User: An aspartate near the C terminus of the target, UniProt Q9YBD5, lies against several residues of my starting nanobody. What does that interface look like?

Target: MEGEGLLVRKIRSGVVIDHIPPGRAFTMLKALGLLPPRGYRWRIAVVINAESSKLGRKDILKIEGYKPRQRDLEVLGIIAPGATFNVIEDYKVVEKVKLKLPEESQGVLRCPNPTCITRKEREKAVSKMVLVSQDPPAYRCVYCGTTVMGDEIHDLISP

Starting binder: EVQLVESGGGVVQPGGSLRLSCAASGFTFSEYAMSWVRQAPGKGPEWVSSIYSSGGRTLYADSVKGRFTISRDNSKNTLYLQMNSLRPEDTALYYCAKDFYPWEHFDYSSQGTLVTVSS

Structure prediction before any mutation:
């Protein structure tokens, strides 16, 4: 709480993501499609490495005017399980969700194996990745058995 | 605008080595996995190698495993492919691409860099 308000004013509408493990704020912007140059259409406040009573250190994102998409909770839960996702309307939190690792991901996490059936357009197979470990986070492809873990999972999020 | 500029190609004898470079701009390079793709004359694109955004893990096509090494320098926004023990079948136009799986949306707008392995 103490670091949240130092340089960043309240937003009228949009999204505030709090309790982000330090170093993941830009990965979240990538996952939301908001890295530059596209992100320049949005007023985005990023607090890096703030003090956190919960985590010791945290990142915070505030994105004015952003309308959350249906898949955002899954995507951001893969990046920062345990973070707090807040939807803001008229300066008030209207929805608050604790992000978590999904037990399975269908169409969101891609398989990195180039020979996987899900990477063959002709087959039209949708990727399906299942959670096999919480700590470290790890997912396994149901089709070819390829397993990915840790921060490398973030590279597999579908745009 | 995303820009990827390949260099380092040339003519080499079988068994020789080359090191390809790819200079990246217009996006946050350190947040993306990167790949090398090649296209031999008269053939479609072939995935060669990929590297995770951190540089911690690498993937190779069976045809190049043990001979090629992909690497990256996130401080220089540069991707590399070290190619050793080159064979005539490695002759191709080499492209770098953003992401692990670029060939469905492969952009031929870059020039690539030509590698010719002549016997």
């Amino acid at each position: 709480m103490e670091g949240e308000g130092l340089l960043v004013r309240k937003i009228r509408s949009g999204v505030v993501i709090d309790h982000i493990p330090p170093g993941r704020a830009f990965t979240m912007l990538k996952a939301l499609g908001l890295l530059p140059p596209r992100g320049y259409r949005w007023r985005i406040a990023v607090v890096i490495n703030a003090e956190s009573s919960k985590l010791g250190r945290k990142d915070i994102l505030k994105i004015e005017g952003y309308k959350p998409r249906q898949r955002d909770l899954e995507v951001l839960g893969i990046i920062a399980p345990g973070a707090t996702f807040n939807v803001i309307e008229d300066y008030k939190v209207v929805e608050k969700v604790k992000l978590k690792l999904p037990e399975e991901s269908q169409g969101v996490l891609r398989c990195p194996n180039p020979t996987c059936i899900t990477r063959k357009e002709r087959e039209k197979a949708v990727s399906k990745m299942v959670l096999v470990s919480q700590d470290p986070p790890a997912y396994r492809c149901v089709y070819c058995g390829t397993t990915v873990m840790g921060d490398e999972i973030h590279d597999l999020i579908s745009p | 605008e995303v820009q990827l500029v390949e260099s380092g190609g040339g003519v080499v004898q079988p068994g020789g080595s080359l090191r390809l470079s790819c200079a990246a701009s217009g996006f946050t390079f350190s947040e993306y996995a990167m790949s090398w793709v090649r296209q031999a004359p008269g053939k479609g694109p072939e995935w060669v190698s990929s590297i995770y955004s951190s540089g911690g893990r690498t993937l190779y096509a069976d045809s190049v495993k043990g001979r090629f090494t992909i690497s990256r320098d996130n401080s220089k926004n540069t991707l590399y492919l070290q190619m050793n023990s080159l064979r005539p079948e490695d002759t191709a136009l080499y492209y770098c691409a953003k992401d692990f799986y670029p060939w469905e949306h492969f952009d031929y707008s870059s020039q690539g860099t030509l590698v010719t392995v002549s016997s």

Reply: That residue, target Asp155, hydrogen-bonds to binder Ser53 and touches binder Ala33 and Tyr52. Binder Arg57 and Asp99 form salt bridges with target Glu152 and Arg110, respectively. All structures and outcomes here are computed predictions, not experimental results.

User: Does changing binder aspartate 99 to serine and proline 102 to serine give the target a stronger partner?

Reply: No, a far weaker one is predicted, so the baseline stays. Binder Asp99 pairs with target Arg110 beforehand, while Pro102 has no stable partner. The altered binder cannot be placed reliably, so its contacts cannot explain the loss.

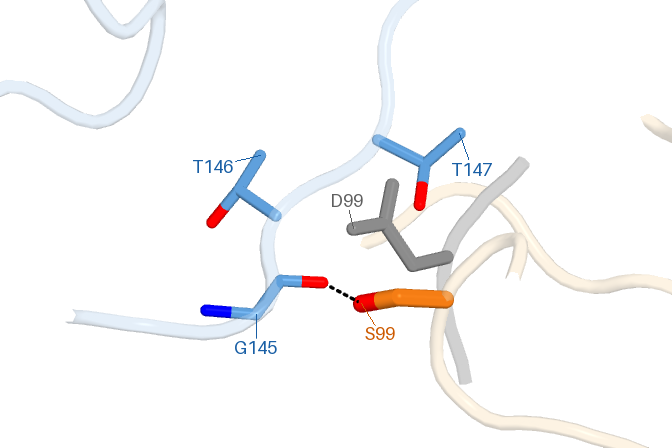
Aspartate 99 to serine, with the old binder overlaid on the new pose, shows the old side chain in gray, the new in orange, and target Gly145, Thr146 and Thr147 in blue. Throughout, dashed lines are the polar contacts of just the one model drawn; the description keeps to bonds found in a majority of the models.

User: What happens with glutamate 31 to aspartate, proline 102 to serine and histidine 105 to lysine?

Reply: Predicted binding is roughly unchanged, and the baseline stays. Binder Glu31 touches target Phe26, Lys30 and Leu35 and hydrogen-bonds to Thr27; the shorter Asp31 keeps only a backbone hydrogen bond to Lys30. Binder positions 102 and 105 remain unengaged. The pose shifts and binder Asp99 loses its salt bridge, suggesting that pairing is dispensable.

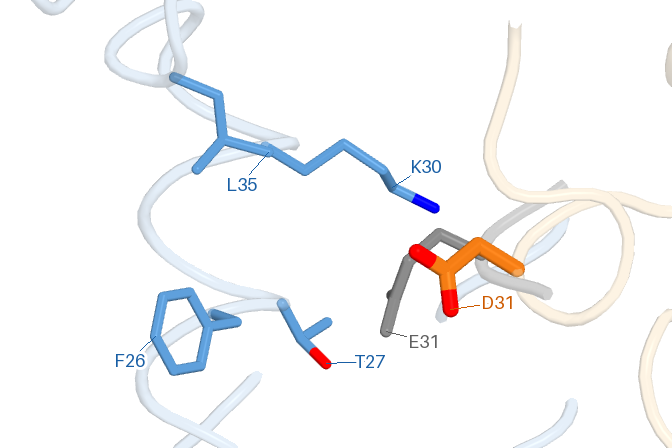
Glutamate 31 to aspartate is shown beside target Phe26, Thr27, Lys30 and Leu35.

User: Is it true that glutamate 31 to tyrosine, serine 53 to alanine and tyrosine 101 to serine leave binding unaffected?

Reply: No, predicted binding drops sharply, and none is kept. The old residues engage the target around Lys30, Asp155 and Arg119, respectively; the new design finds no dependable pose. Losing the serine hydroxyl or the aromatic ring could matter, as could added bulk at 31, but the effects are inseparable.

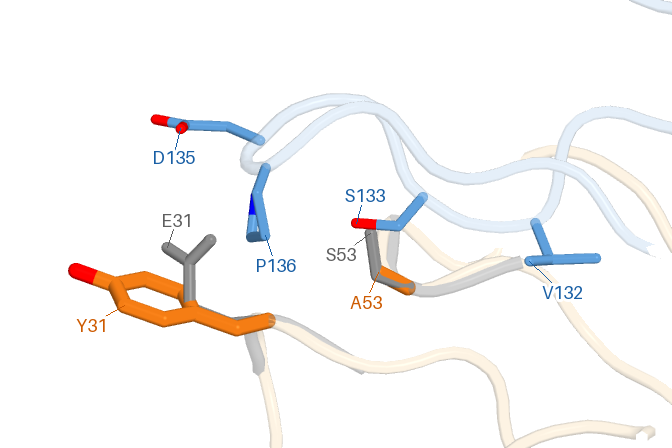
Glutamate 31 to tyrosine and serine 53 to alanine appear near target Val132, Ser133, Asp135 and Pro136, with the old binder overlaid on the new pose.

User: Do threonine 28 to isoleucine, proline 102 to lysine, aspartate 107 to serine and tyrosine 108 to arginine make a stronger partner?

Reply: Yes, a stronger one is predicted, and all four enter the baseline. Binder Thr28 only grazes target Leu35, whereas Ile28 rests against it, a reasonable hydrophobic match. The other positions make no lasting contact before or after, though they may contribute indirectly.

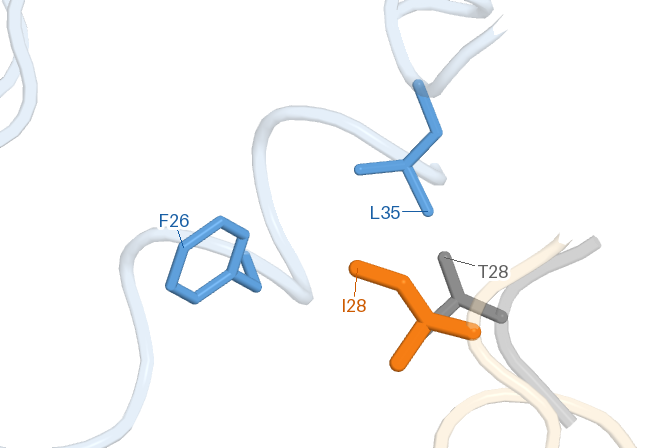
Threonine 28 to isoleucine is shown with target Phe26 and Leu35.

User: What happens if we go with isoleucine 28 to tryptophan and arginine 108 to leucine?

Reply: Modelled binding hardly moves, so the baseline holds. Binder Trp28 reaches beyond target Leu35 to Phe26 and Pro36, while binder position 108 stays unengaged. Elsewhere, binder Glu31 loses target Phe26, and binder Tyr101 trades a hydrogen bond with target Arg119 for one with Pro112. Gains and losses may cancel.

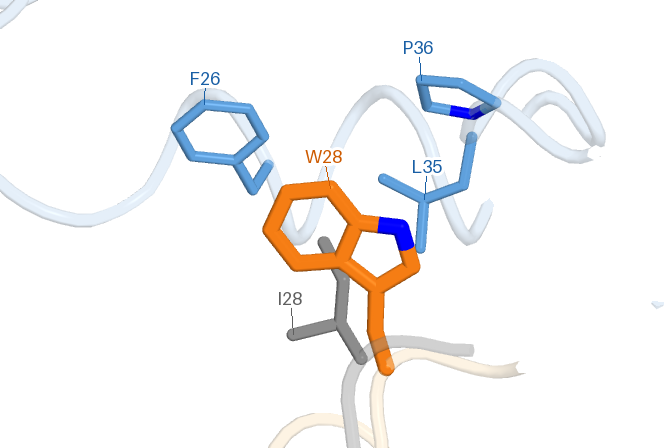
Isoleucine 28 to tryptophan is shown with target Phe26, Leu35 and Pro36.

User: Is binding unaffected by glutamate 31 to methionine, tyrosine 101 to tryptophan and lysine 102 to glutamate?

Reply: No, predicted binding rises greatly, making this the baseline. Binder Met31 gives up the hydrogen bond to target Thr27 but lies against Phe26, Lys30 and Leu35. Where binder Tyr101 offers a backbone hydrogen bond to target Arg119, Trp101 lies against Arg110, Arg119 and Leu156; broad aromatic rings suit arginine's flat, charged group.

Binder position 102 still has no stable partner, but the pose shifts and binder Glu104 forms salt bridges with both arginines. A more negative loop may suit this positive patch, though no substitution earns sole credit.

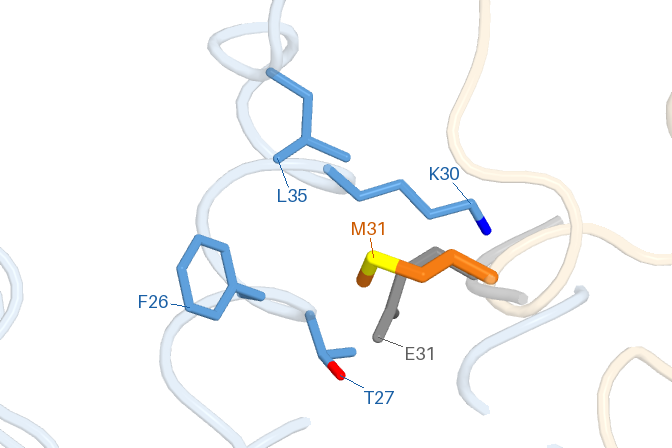
Glutamate 31 to methionine is shown among target Phe26, Thr27, Lys30 and Leu35.

User: Do methionine 31 to glutamate and serine 54 to asparagine give a stronger partner?

Reply: No, an equivalent one is predicted, and neither is adopted. Binder Glu31 exchanges methionine's nonpolar contacts for a hydrogen bond to target Thr27, perhaps an even trade. Binder position 54, previously free, just brushes target Asp151.

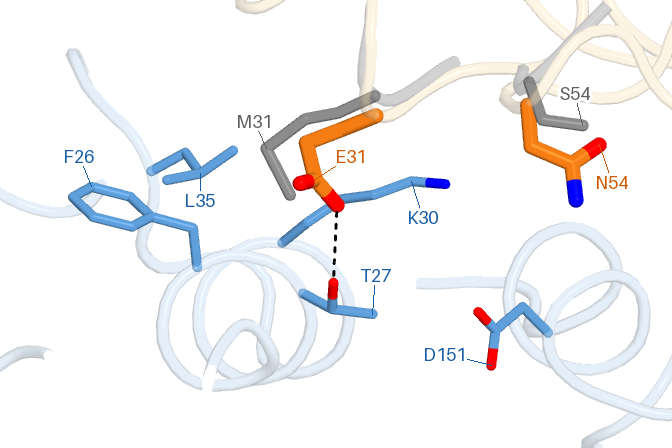
Methionine 31 to glutamate and serine 54 to asparagine appear with target Phe26, Thr27, Lys30, Leu35 and Asp151.

User: What does glycine 55 to serine do?

Reply: Very little to predicted binding, so glycine stays. Unlike glycine, binder Ser55 touches and hydrogen-bonds to target Glu152. That bond may merely replace one with water.

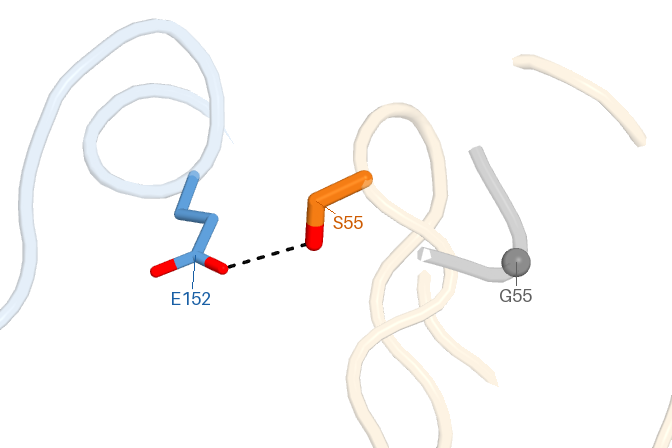
Glycine 55 to serine appears beside target Glu152, with the old binder overlaid on the new pose.

User: Is it true that isoleucine 28 to tryptophan with methionine 31 to glutamate makes no difference?

Reply: No, computed binding rises slightly, and both join the baseline. Binder Ile28 only skims target Leu35, while Trp28 covers Phe26, Leu35 and Pro36 and hydrogen-bonds to the Pro36 backbone. Binder Glu31 regains target Thr27. Tryptophan plausibly takes over the nonpolar surface that methionine leaves, although neither substitution helps in its earlier pairing.

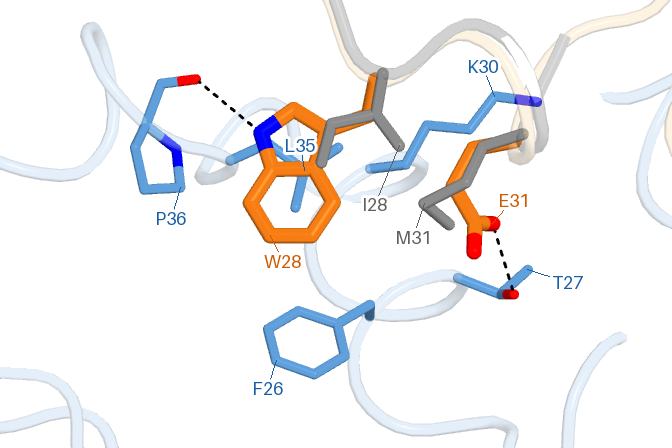
Isoleucine 28 to tryptophan and methionine 31 to glutamate appear with target Phe26, Thr27, Lys30, Leu35 and Pro36.

User: Does alanine 33 to tyrosine make a stronger partner?

Reply: No, a much weaker one is predicted, so alanine stays. Both residues touch target Asp155, but with tyrosine, binder Phe100 moves from target Pro112 and Asp155 toward Arg110 and Arg119, and binder Trp28 loses its packing against target Pro36. The large ring probably crowds a space that suits a methyl group.

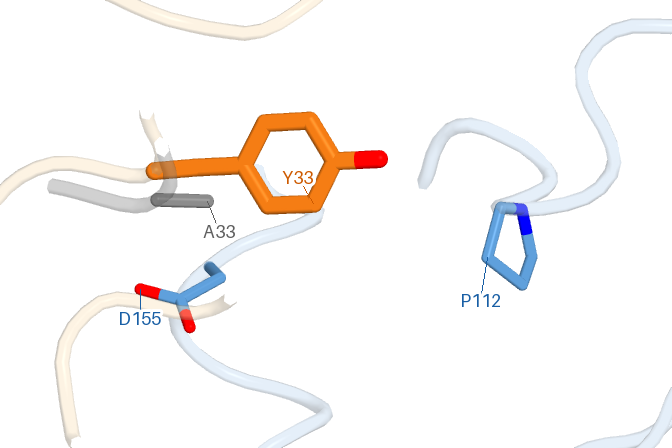
Alanine 33 to tyrosine is shown with target Pro112 and Asp155.

User: What happens with glycine 55 to serine plus tryptophan 101 to tyrosine?

Reply: Predicted binding gets weaker, and the baseline holds. Binder Ser55 again bonds to target Glu152. Binder Tyr101 keeps tryptophan's partners, target Arg110, Arg119 and Leu156, and adds a hydrogen bond to the Arg110 backbone, so the contacts do not explain the decline. The smaller ring is a suspect, since the serine alone is neutral in an earlier baseline.

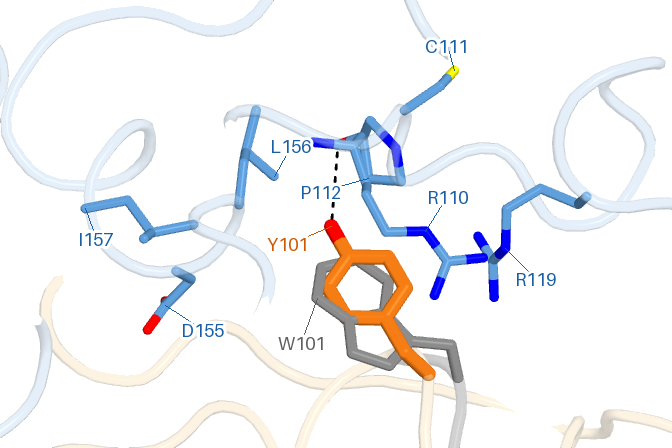
Tryptophan 101 to tyrosine is shown with target residues including Arg110, Arg119 and Leu156.

User: Does histidine 105 to lysine leave binding unaffected?

Reply: Yes, essentially unaffected in the prediction, so histidine stays. Either residue scarcely reaches target Glu121, and lysine's positive charge yields no salt bridge.

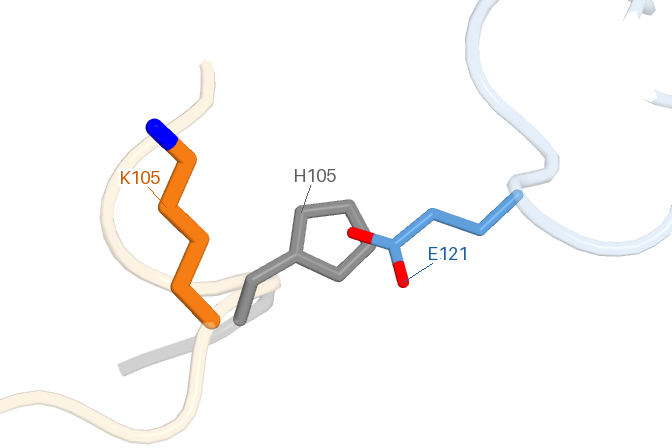
Histidine 105 to lysine is shown beside target Glu121.

User: Do leucine 59 to methionine and tryptophan 101 to tyrosine give a stronger partner?

Reply: No, a comparable one is expected, and neither is kept. Binder Met59 settles against target Pro112, which leucine only grazes. Binder Tyr101 retains both target arginines and bonds to the Arg110 backbone, but loses Leu156. Methionine may offset a cost of the smaller ring, or that cost may depend on context.

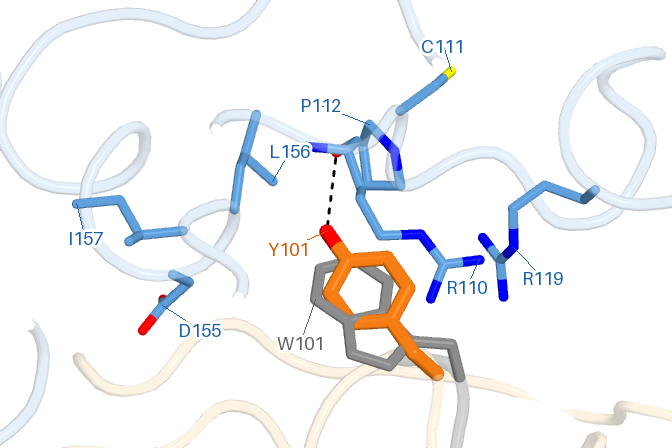
Tryptophan 101 to tyrosine appears with target residues including Arg110, Pro112, Arg119 and Leu156.

User: What happens with phenylalanine 106 to histidine?

Reply: Modelled binding is about the same, and the baseline stands. Neither residue holds a contact with the target, which may explain the tolerance.

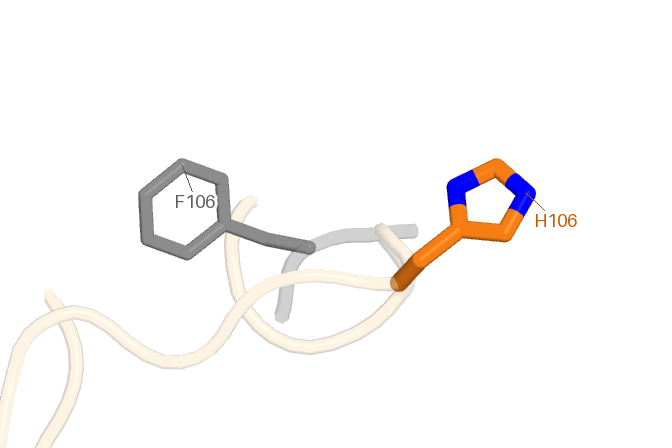
Phenylalanine 106 to histidine is shown with no target residue near enough to draw.

User: Which design is best overall?

Reply: The baseline carrying Trp28, Trp101, Glu102, Ser107 and Arg108, with Glu31 restored. It is predicted to bind far better than the start, through a confidently modelled interface.

Final binder: EVQLVESGGGVVQPGGSLRLSCAASGFWFSEYAMSWVRQAPGKGPEWVSSIYSSGGRTLYADSVKGRFTISRDNSKNTLYLQMNSLRPEDTALYYCAKDFWEWEHFSRSSQGTLVTVSS

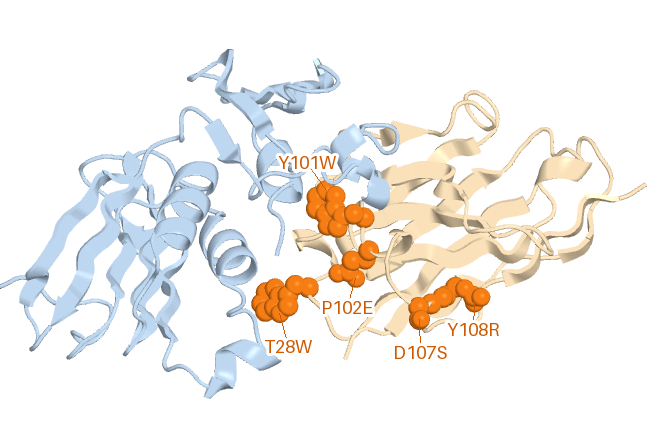
The final complex shows the target in pale blue, the binder in pale orange, and side chains differing from the start as orange spheres.

User: What does this target want from a binder?

Reply: The predictions favor aromatic and acidic side chains around target Arg110, Arg119 and Leu156, supplied by binder Phe100, Trp101 and Glu104. They also favor a large hydrophobic residue at binder position 28 against target Phe26, Leu35 and Pro36, though both preferences rest on combined substitutions. Binder position 31 accepts glutamate or methionine.

Around target Asp155 and Glu152, the favored design keeps a small Ala33, a hydrogen-bonding Ser53, an aromatic Tyr52 and a positive Arg57. Avoid bulk at binder position 33, and be wary of changing Asp99 or Ser53 or stripping the ring from 101, since each features in a design with a large predicted loss. Extra polar groups at binder positions 54 and 55, or lysine at 105, bring no evident gain in predicted binding.